Student: The target is a bacterial addiction module antidote protein of the HigA family, with this sequence: MLPIHPGRVLKRELAARDLSANRLALALHVPSGRVTDILNGKRGISPETALRLGRFFGNSPRFWLNLQTAYELAMAEREIGERVAAEVQQAPAAA

The starting design is a 77-residue minibinder: MSAKERALRRIEEAGDRYIEEYERNGEAPPGRSAFELAMQVVKEYQKISPDPEPTLAYAAMIERVEAAVEEVRRARQ

How does it sit on the target?

Tutor: All the structures and outcomes here are computed, and none has been measured. The binder uses its second and third helices. Its Met39, Val42, Gln46, Thr55 and Tyr58 surround the target's Phe63. Its Phe35 and Ile62 lie against target Arg12, while its Glu63 forms a salt bridge with target Arg8, and its Glu66 with both arginines.

Student: Each round starts from the best design so far, the parent sequence. What does Y58Q do in helix 3?

Tutor: It is predicted to be severely damaging. Binder Tyr58 rests against target Val9 and Phe63 and hydrogen-bonds to Glu13. With glutamine, no reliable binding arrangement emerges, so this parent may depend on the ring's packing.

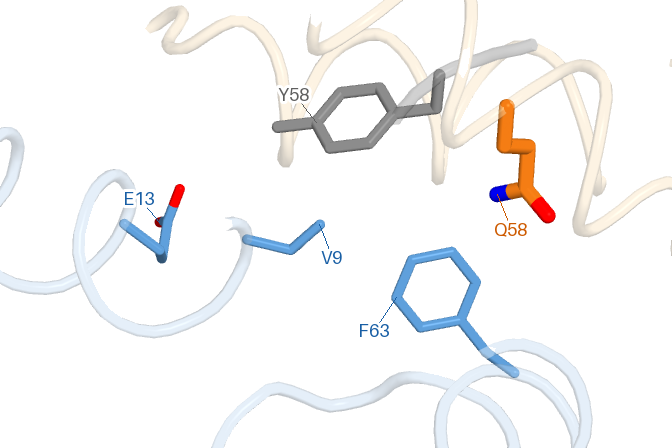
Y58Q is shown near target Val9, Glu13 and Phe63, with the old side chain gray, the new one orange and target residues blue. The close-ups each come from a single predicted structure, whose polar contacts are dashed; a bond that most other predictions lack is treated as absent in the text.

Student: What about Q46M, A59P, I62V and E63K together?

Tutor: The prediction is heavy damage, and the binder's placement becomes uncertain. Proline could disrupt helix 3, and E63K puts a positive charge where glutamate pairs with target Arg8, but neither can be blamed individually.

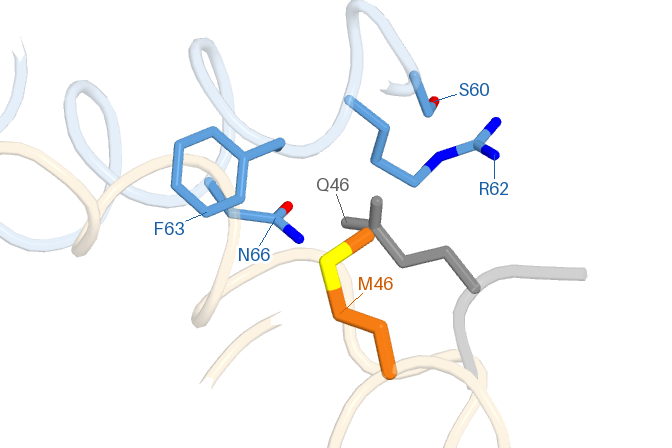
Q46M is overlaid on the parent's pose beside target Ser60, Arg62, Phe63 and Asn66.

Student: And Q46E alone, in helix 2?

Tutor: That is predicted to be advantageous, and it joins the parent sequence. The glutamine leans on target Phe63, whereas glutamate hydrogen-bonds to the side chain and backbone of Ser60 in a target loop. A carboxylate is a good acceptor for such donors, which probably explains the gain, although other contacts shift too.

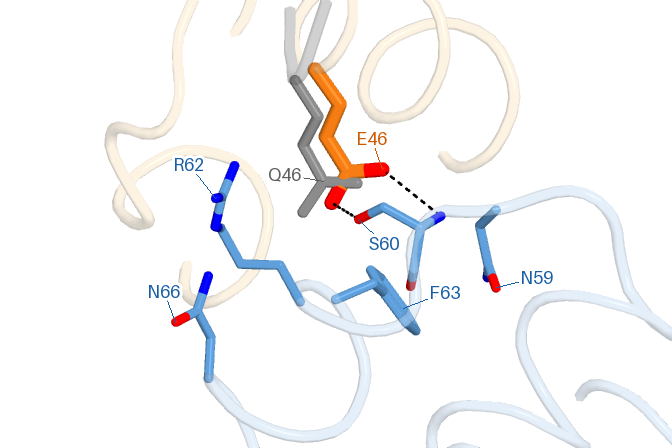
Q46E is shown with target Asn59, Ser60, Arg62, Phe63 and Asn66.

Student: How do E21A, I62V and E66N fare?

Tutor: They are predicted to be advantageous, and all three are carried forward. Binder position 21 has no lasting target contact. The smaller Val62 keeps target Arg12 but loses Val9, and E66N gives up both salt bridges, while binder Glu63 regains one with target Arg8 that the previous round loses. These contacts do not readily explain the gain.

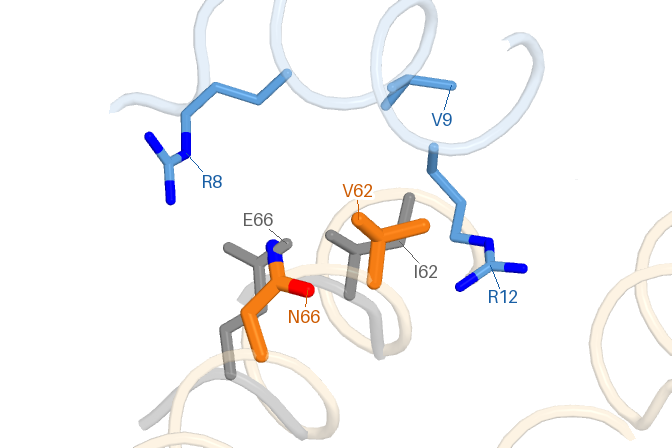
I62V and E66N appear beside target Arg8, Val9 and Arg12.

Student: What happens with F35G, K43G, P50A and L56Q?

Tutor: This set is predicted to be very damaging. The binder loses Phe35's packing against target Arg12, Lys43's hydrogen bond to the target Gly58 backbone, and Leu56's contact with target Leu67. Two glycines may also loosen helix 2.

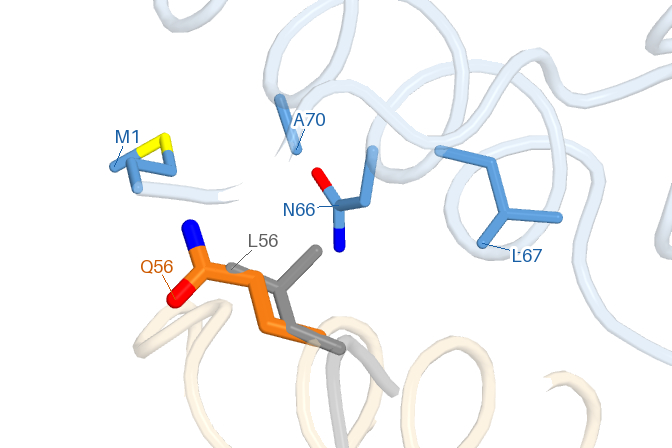
L56Q is shown with target Met1, Asn66, Leu67 and Ala70.

Student: And F35D, E46H, T55R and A60V?

Tutor: Severe damage is predicted, with no dependable docking. The mutations remove the ring beside target Arg12 and the carboxylate at target Ser60. Arginine may also be too bulky where binder Thr55 fits against target Phe63 and Leu67.

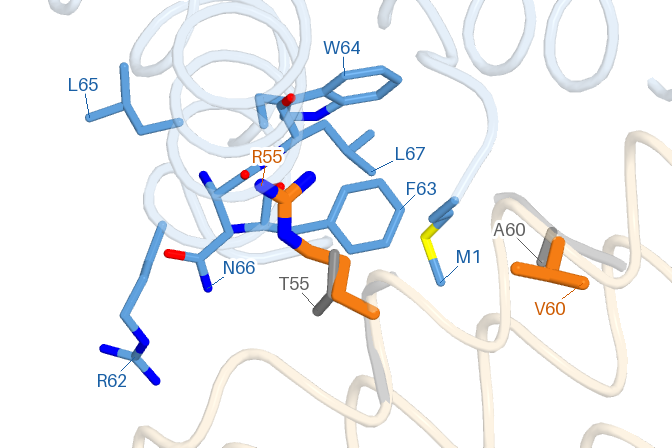
T55R and A60V are overlaid on the parent's pose near target Met1, Phe63, Asn66 and Leu67.

Student: What does Y58Q do in the current parent sequence?

Tutor: It is again predicted to be highly damaging. The tyrosine still touches target Val9, Glu13 and Phe63, and without it the binder cannot be placed reliably.

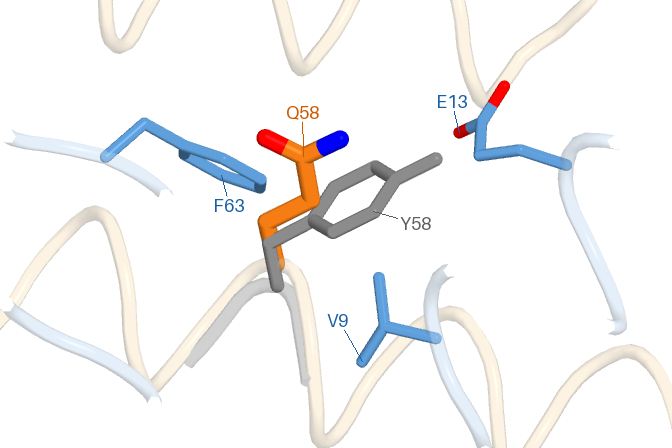
Y58Q appears beside target Val9, Glu13 and Phe63.

Student: How about A60Q, in helix 3?

Tutor: It is predicted to be tolerated, with no real change, so the parent stays. The alanine only grazes target Ile4, and glutamine reaches target Met1, a contact that seems to add little.

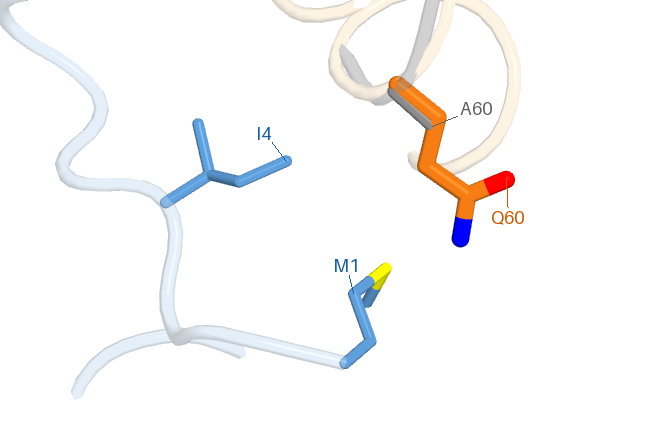
A60Q is shown with target Met1 and Ile4.

Student: And A60Q combined with N66D and V72I?

Tutor: That is predicted to be damaging. Binder Gln60 meets target Ile4, binder Asp66 forms salt bridges with target Arg8 and Arg12, and binder Ile72 makes no lasting contact. The binder's Glu63 stops packing against Arg8, but the contacts leave the decline largely unexplained.

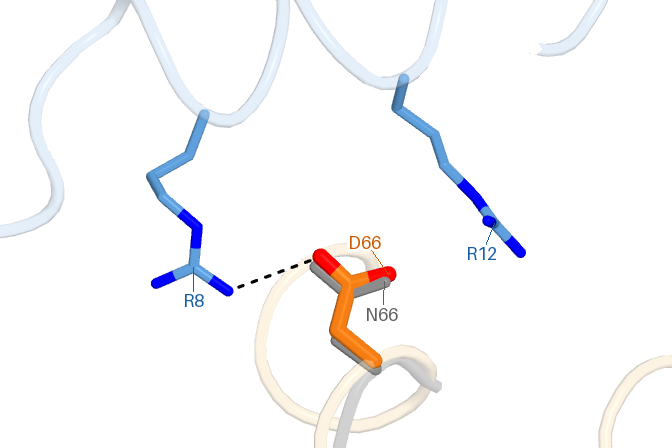
N66D is shown with target Arg8 and Arg12.

Student: What does V42A do in helix 2?

Tutor: It is predicted to be strongly damaging. Valine presses against target Phe63, which alanine scarcely reaches. Neighbouring binder residues gain contacts, but these apparently cannot replace hydrophobic packing on that ring.

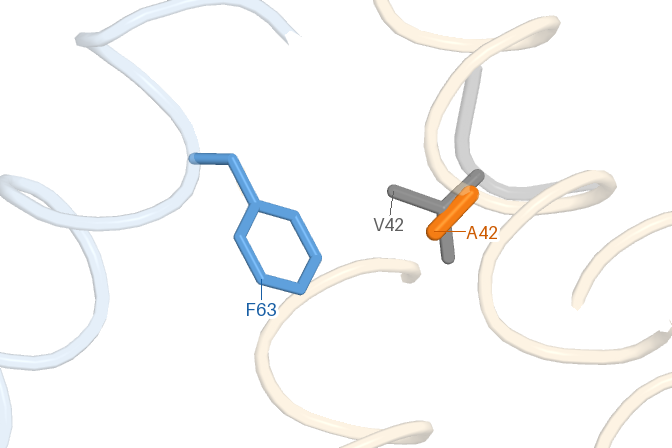
V42A appears beside target Phe63.

Student: What about L8I, L37E, Y58Q and N66D?

Tutor: Together they are predicted to be advantageous, and they make the new parent sequence. Binder Gln58 keeps the hydrogen bond to target Glu13 and the contact with Phe63, while binder Asp66 pairs with target Arg8 and Arg12. The binder's Ile8 and Glu37 have no stable target contact, but its Tyr18 now hydrogen-bonds to Arg12, and its Glu36 lies against target Ala16 and Arg17. Since Y58Q alone is damaging, its effect seems to depend on the accompanying mutations, and no single one earns the credit.

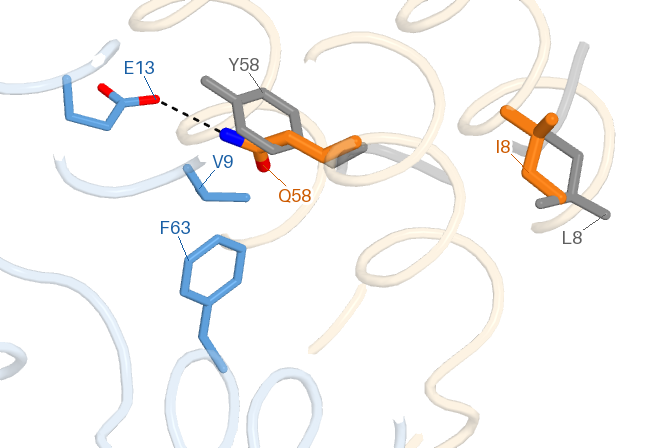
Y58Q and L8I are shown with target Val9, Glu13 and Phe63.

Student: How do F35N, E36K, V42N and V69K fare?

Tutor: They are predicted to be very damaging. E36K removes a salt bridge to target Arg17, and V69K brings a like charge near target Arg12. Both asparagines keep contact but replace hydrophobic side chains, and binder Gln58 loses its hydrogen bond to target Glu13.

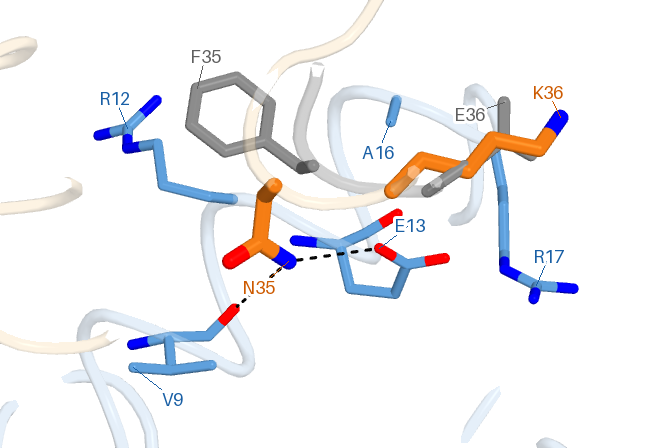
F35N and E36K appear with target Val9, Arg12, Glu13, Ala16 and Arg17.

Student: And F35T, E36A and D66E?

Tutor: Heavy damage is predicted here too. Binder Ala36 cannot pair with target Arg17, and binder Glu66 bridges only to target Arg8. Like the asparagine before it, binder Thr35 hydrogen-bonds to target Glu13 while Gln58 lets go, suggesting that the two binder residues compete.

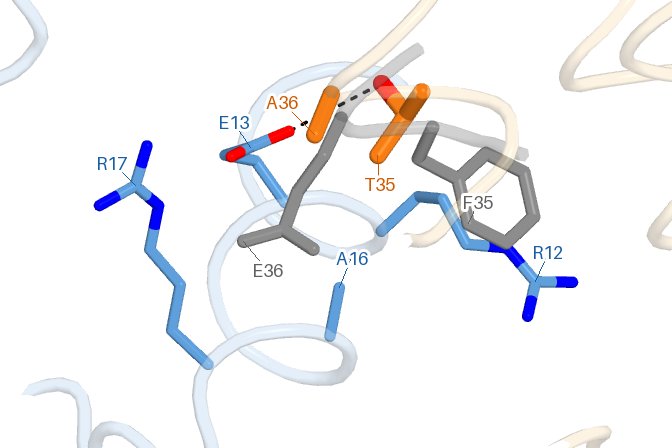
F35T and E36A appear with target Arg12, Glu13, Ala16 and Arg17.

Student: What does A59Y do in helix 3?

Tutor: It is predicted to be severely damaging. Alanine sits against target Ile4. Tyrosine also reaches target Arg8 and Val9, but the binder docks differently, probably because the ring does not fit the original arrangement.

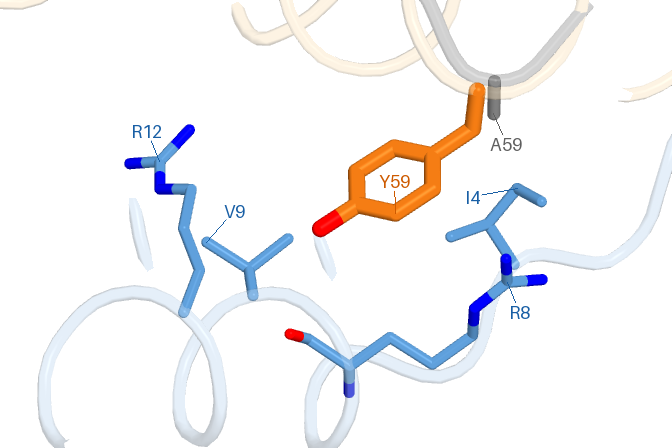
A59Y is shown near target Ile4, Arg8, Val9 and Arg12, with the old binder overlaid on the new pose.

Student: What about E46Q, E53A and Q58Y?

Tutor: The combination is predicted to be highly damaging. Binder Gln46 still hydrogen-bonds to target Ser60, binder Tyr58 recovers target Val9, and position 53 stays out of steady contact. However, the binder loses Tyr18's bond to target Arg12 and Glu36's packing against target Ala16 and Arg17. Those losses, or the missing carboxylate at 46, may be responsible.

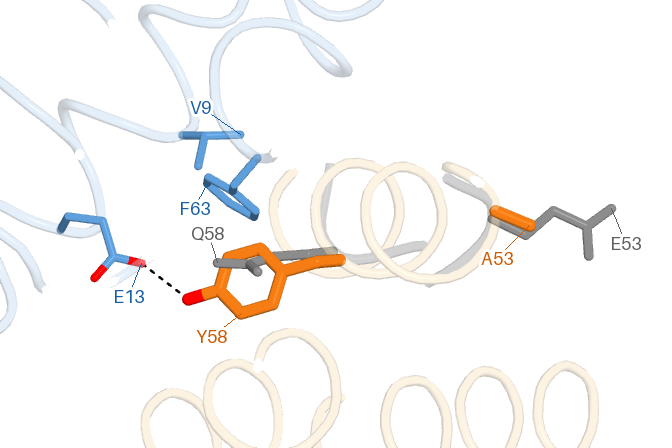
Q58Y and E53A are shown with target Val9, Glu13 and Phe63.

Student: And Y45F, in helix 2?

Tutor: It is predicted to be tolerated and essentially neutral, so the parent is kept. Neither ring has a lasting target contact, and the hydroxyl appears dispensable.

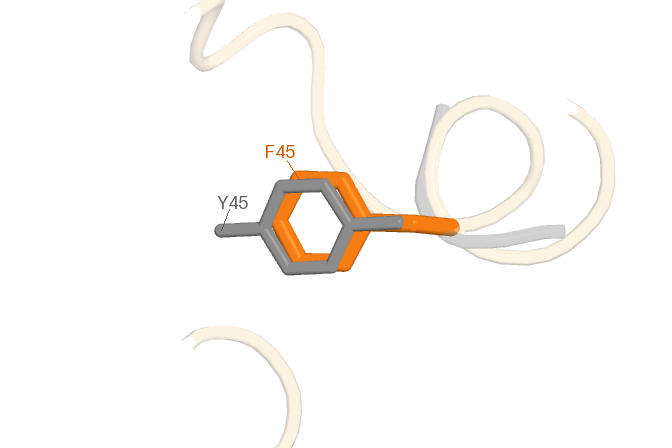
Y45F is shown with no target residue close enough to draw.

Student: What happens with F35E, M39G and V42L?

Tutor: They are predicted to be strongly damaging, leaving no trustworthy placement. Binder Met39 nestles among target Glu13, Phe57, Asn59, Phe63 and Trp64, a space glycine cannot fill. The other mutations alter packing partners of target Arg12 and Phe63, so any of the three could contribute.

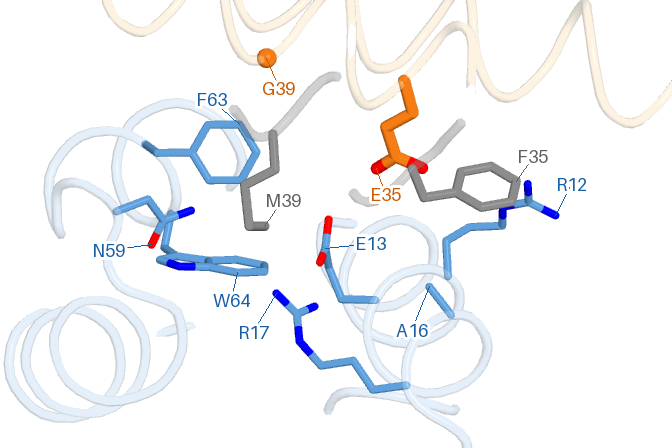
M39G and F35E appear with target residues including Arg12, Glu13, Asn59, Phe63 and Trp64.

Student: And with F35E, K43N, A60I and D66S?

Tutor: Severe damage is predicted, again without reliable docking. Besides removing the binder's Phe35 ring, this set shortens the side chain beside target Gly58 and deletes the charge that pairs with target Arg8 and Arg12.

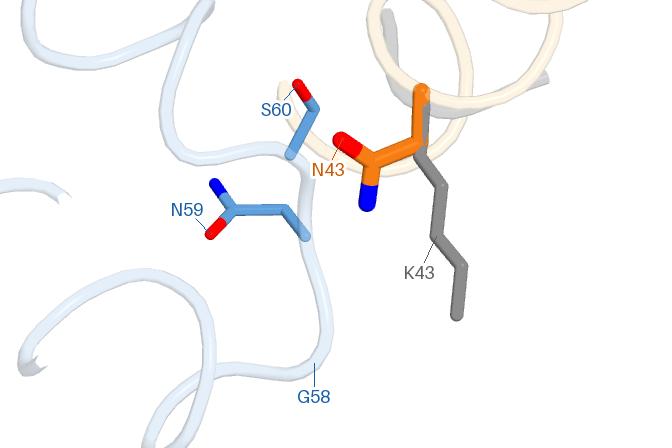
K43N is shown with target Gly58, Asn59 and Ser60.

Student: What does F35R do by itself?

Tutor: It is predicted to be very damaging, and no convincing complex forms. Phenylalanine gives target Arg12 a flat, uncharged surface to lie against, whereas another arginine would probably repel it.

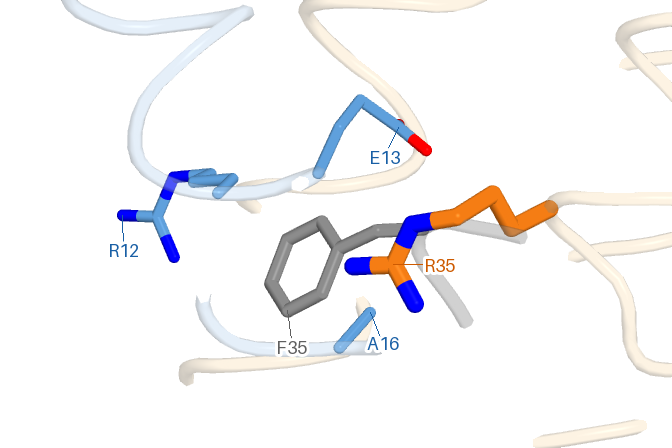
F35R appears beside target Arg12, Glu13 and Ala16.

Student: Which design is best overall?

Tutor: The one carrying L8I, E21A, L37E, Q46E, Y58Q, I62V and E66D relative to the start. It is predicted to be far better than the starting design, with a confidently modelled interface. Its sequence is: MSAKERAIRRIEEAGDRYIEAYERNGEAPPGRSAFEEAMQVVKEYEKISPDPEPTLAQAAMVERVDAAVEEVRRARQ

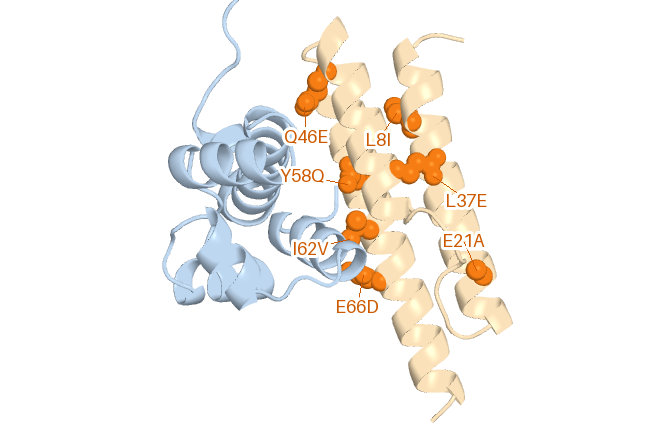
The final complex is shown with the target pale blue, the binder pale orange and the side chains that differ from the start as orange spheres.

Student: So what does this target want from a binder?

Tutor: The predictions favor close packing around target Phe63, supplied by the binder's hydrophobic Met39 and Val42 and its compact Thr55. They also favor binder Phe35 against target Arg12, and a small residue at binder position 59 beside target Ile4.

Around that core, they favor acidic binder residues: Glu46 for target Ser60, Glu36 for target Arg17 and Asp66 for target Arg8 and Arg12. Only Glu46 is supported by a single mutation, and salt bridges at 66 do not always accompany a gain. Binder position 58 hydrogen-bonds to target Glu13 as tyrosine or glutamine, with glutamine favored only alongside its companion mutations.

The predictions argue against shrinking binder Val42, putting a large ring at 59, replacing Phe35 with a polar or charged residue, or bringing positive charge near the target's Arg8 and Arg12.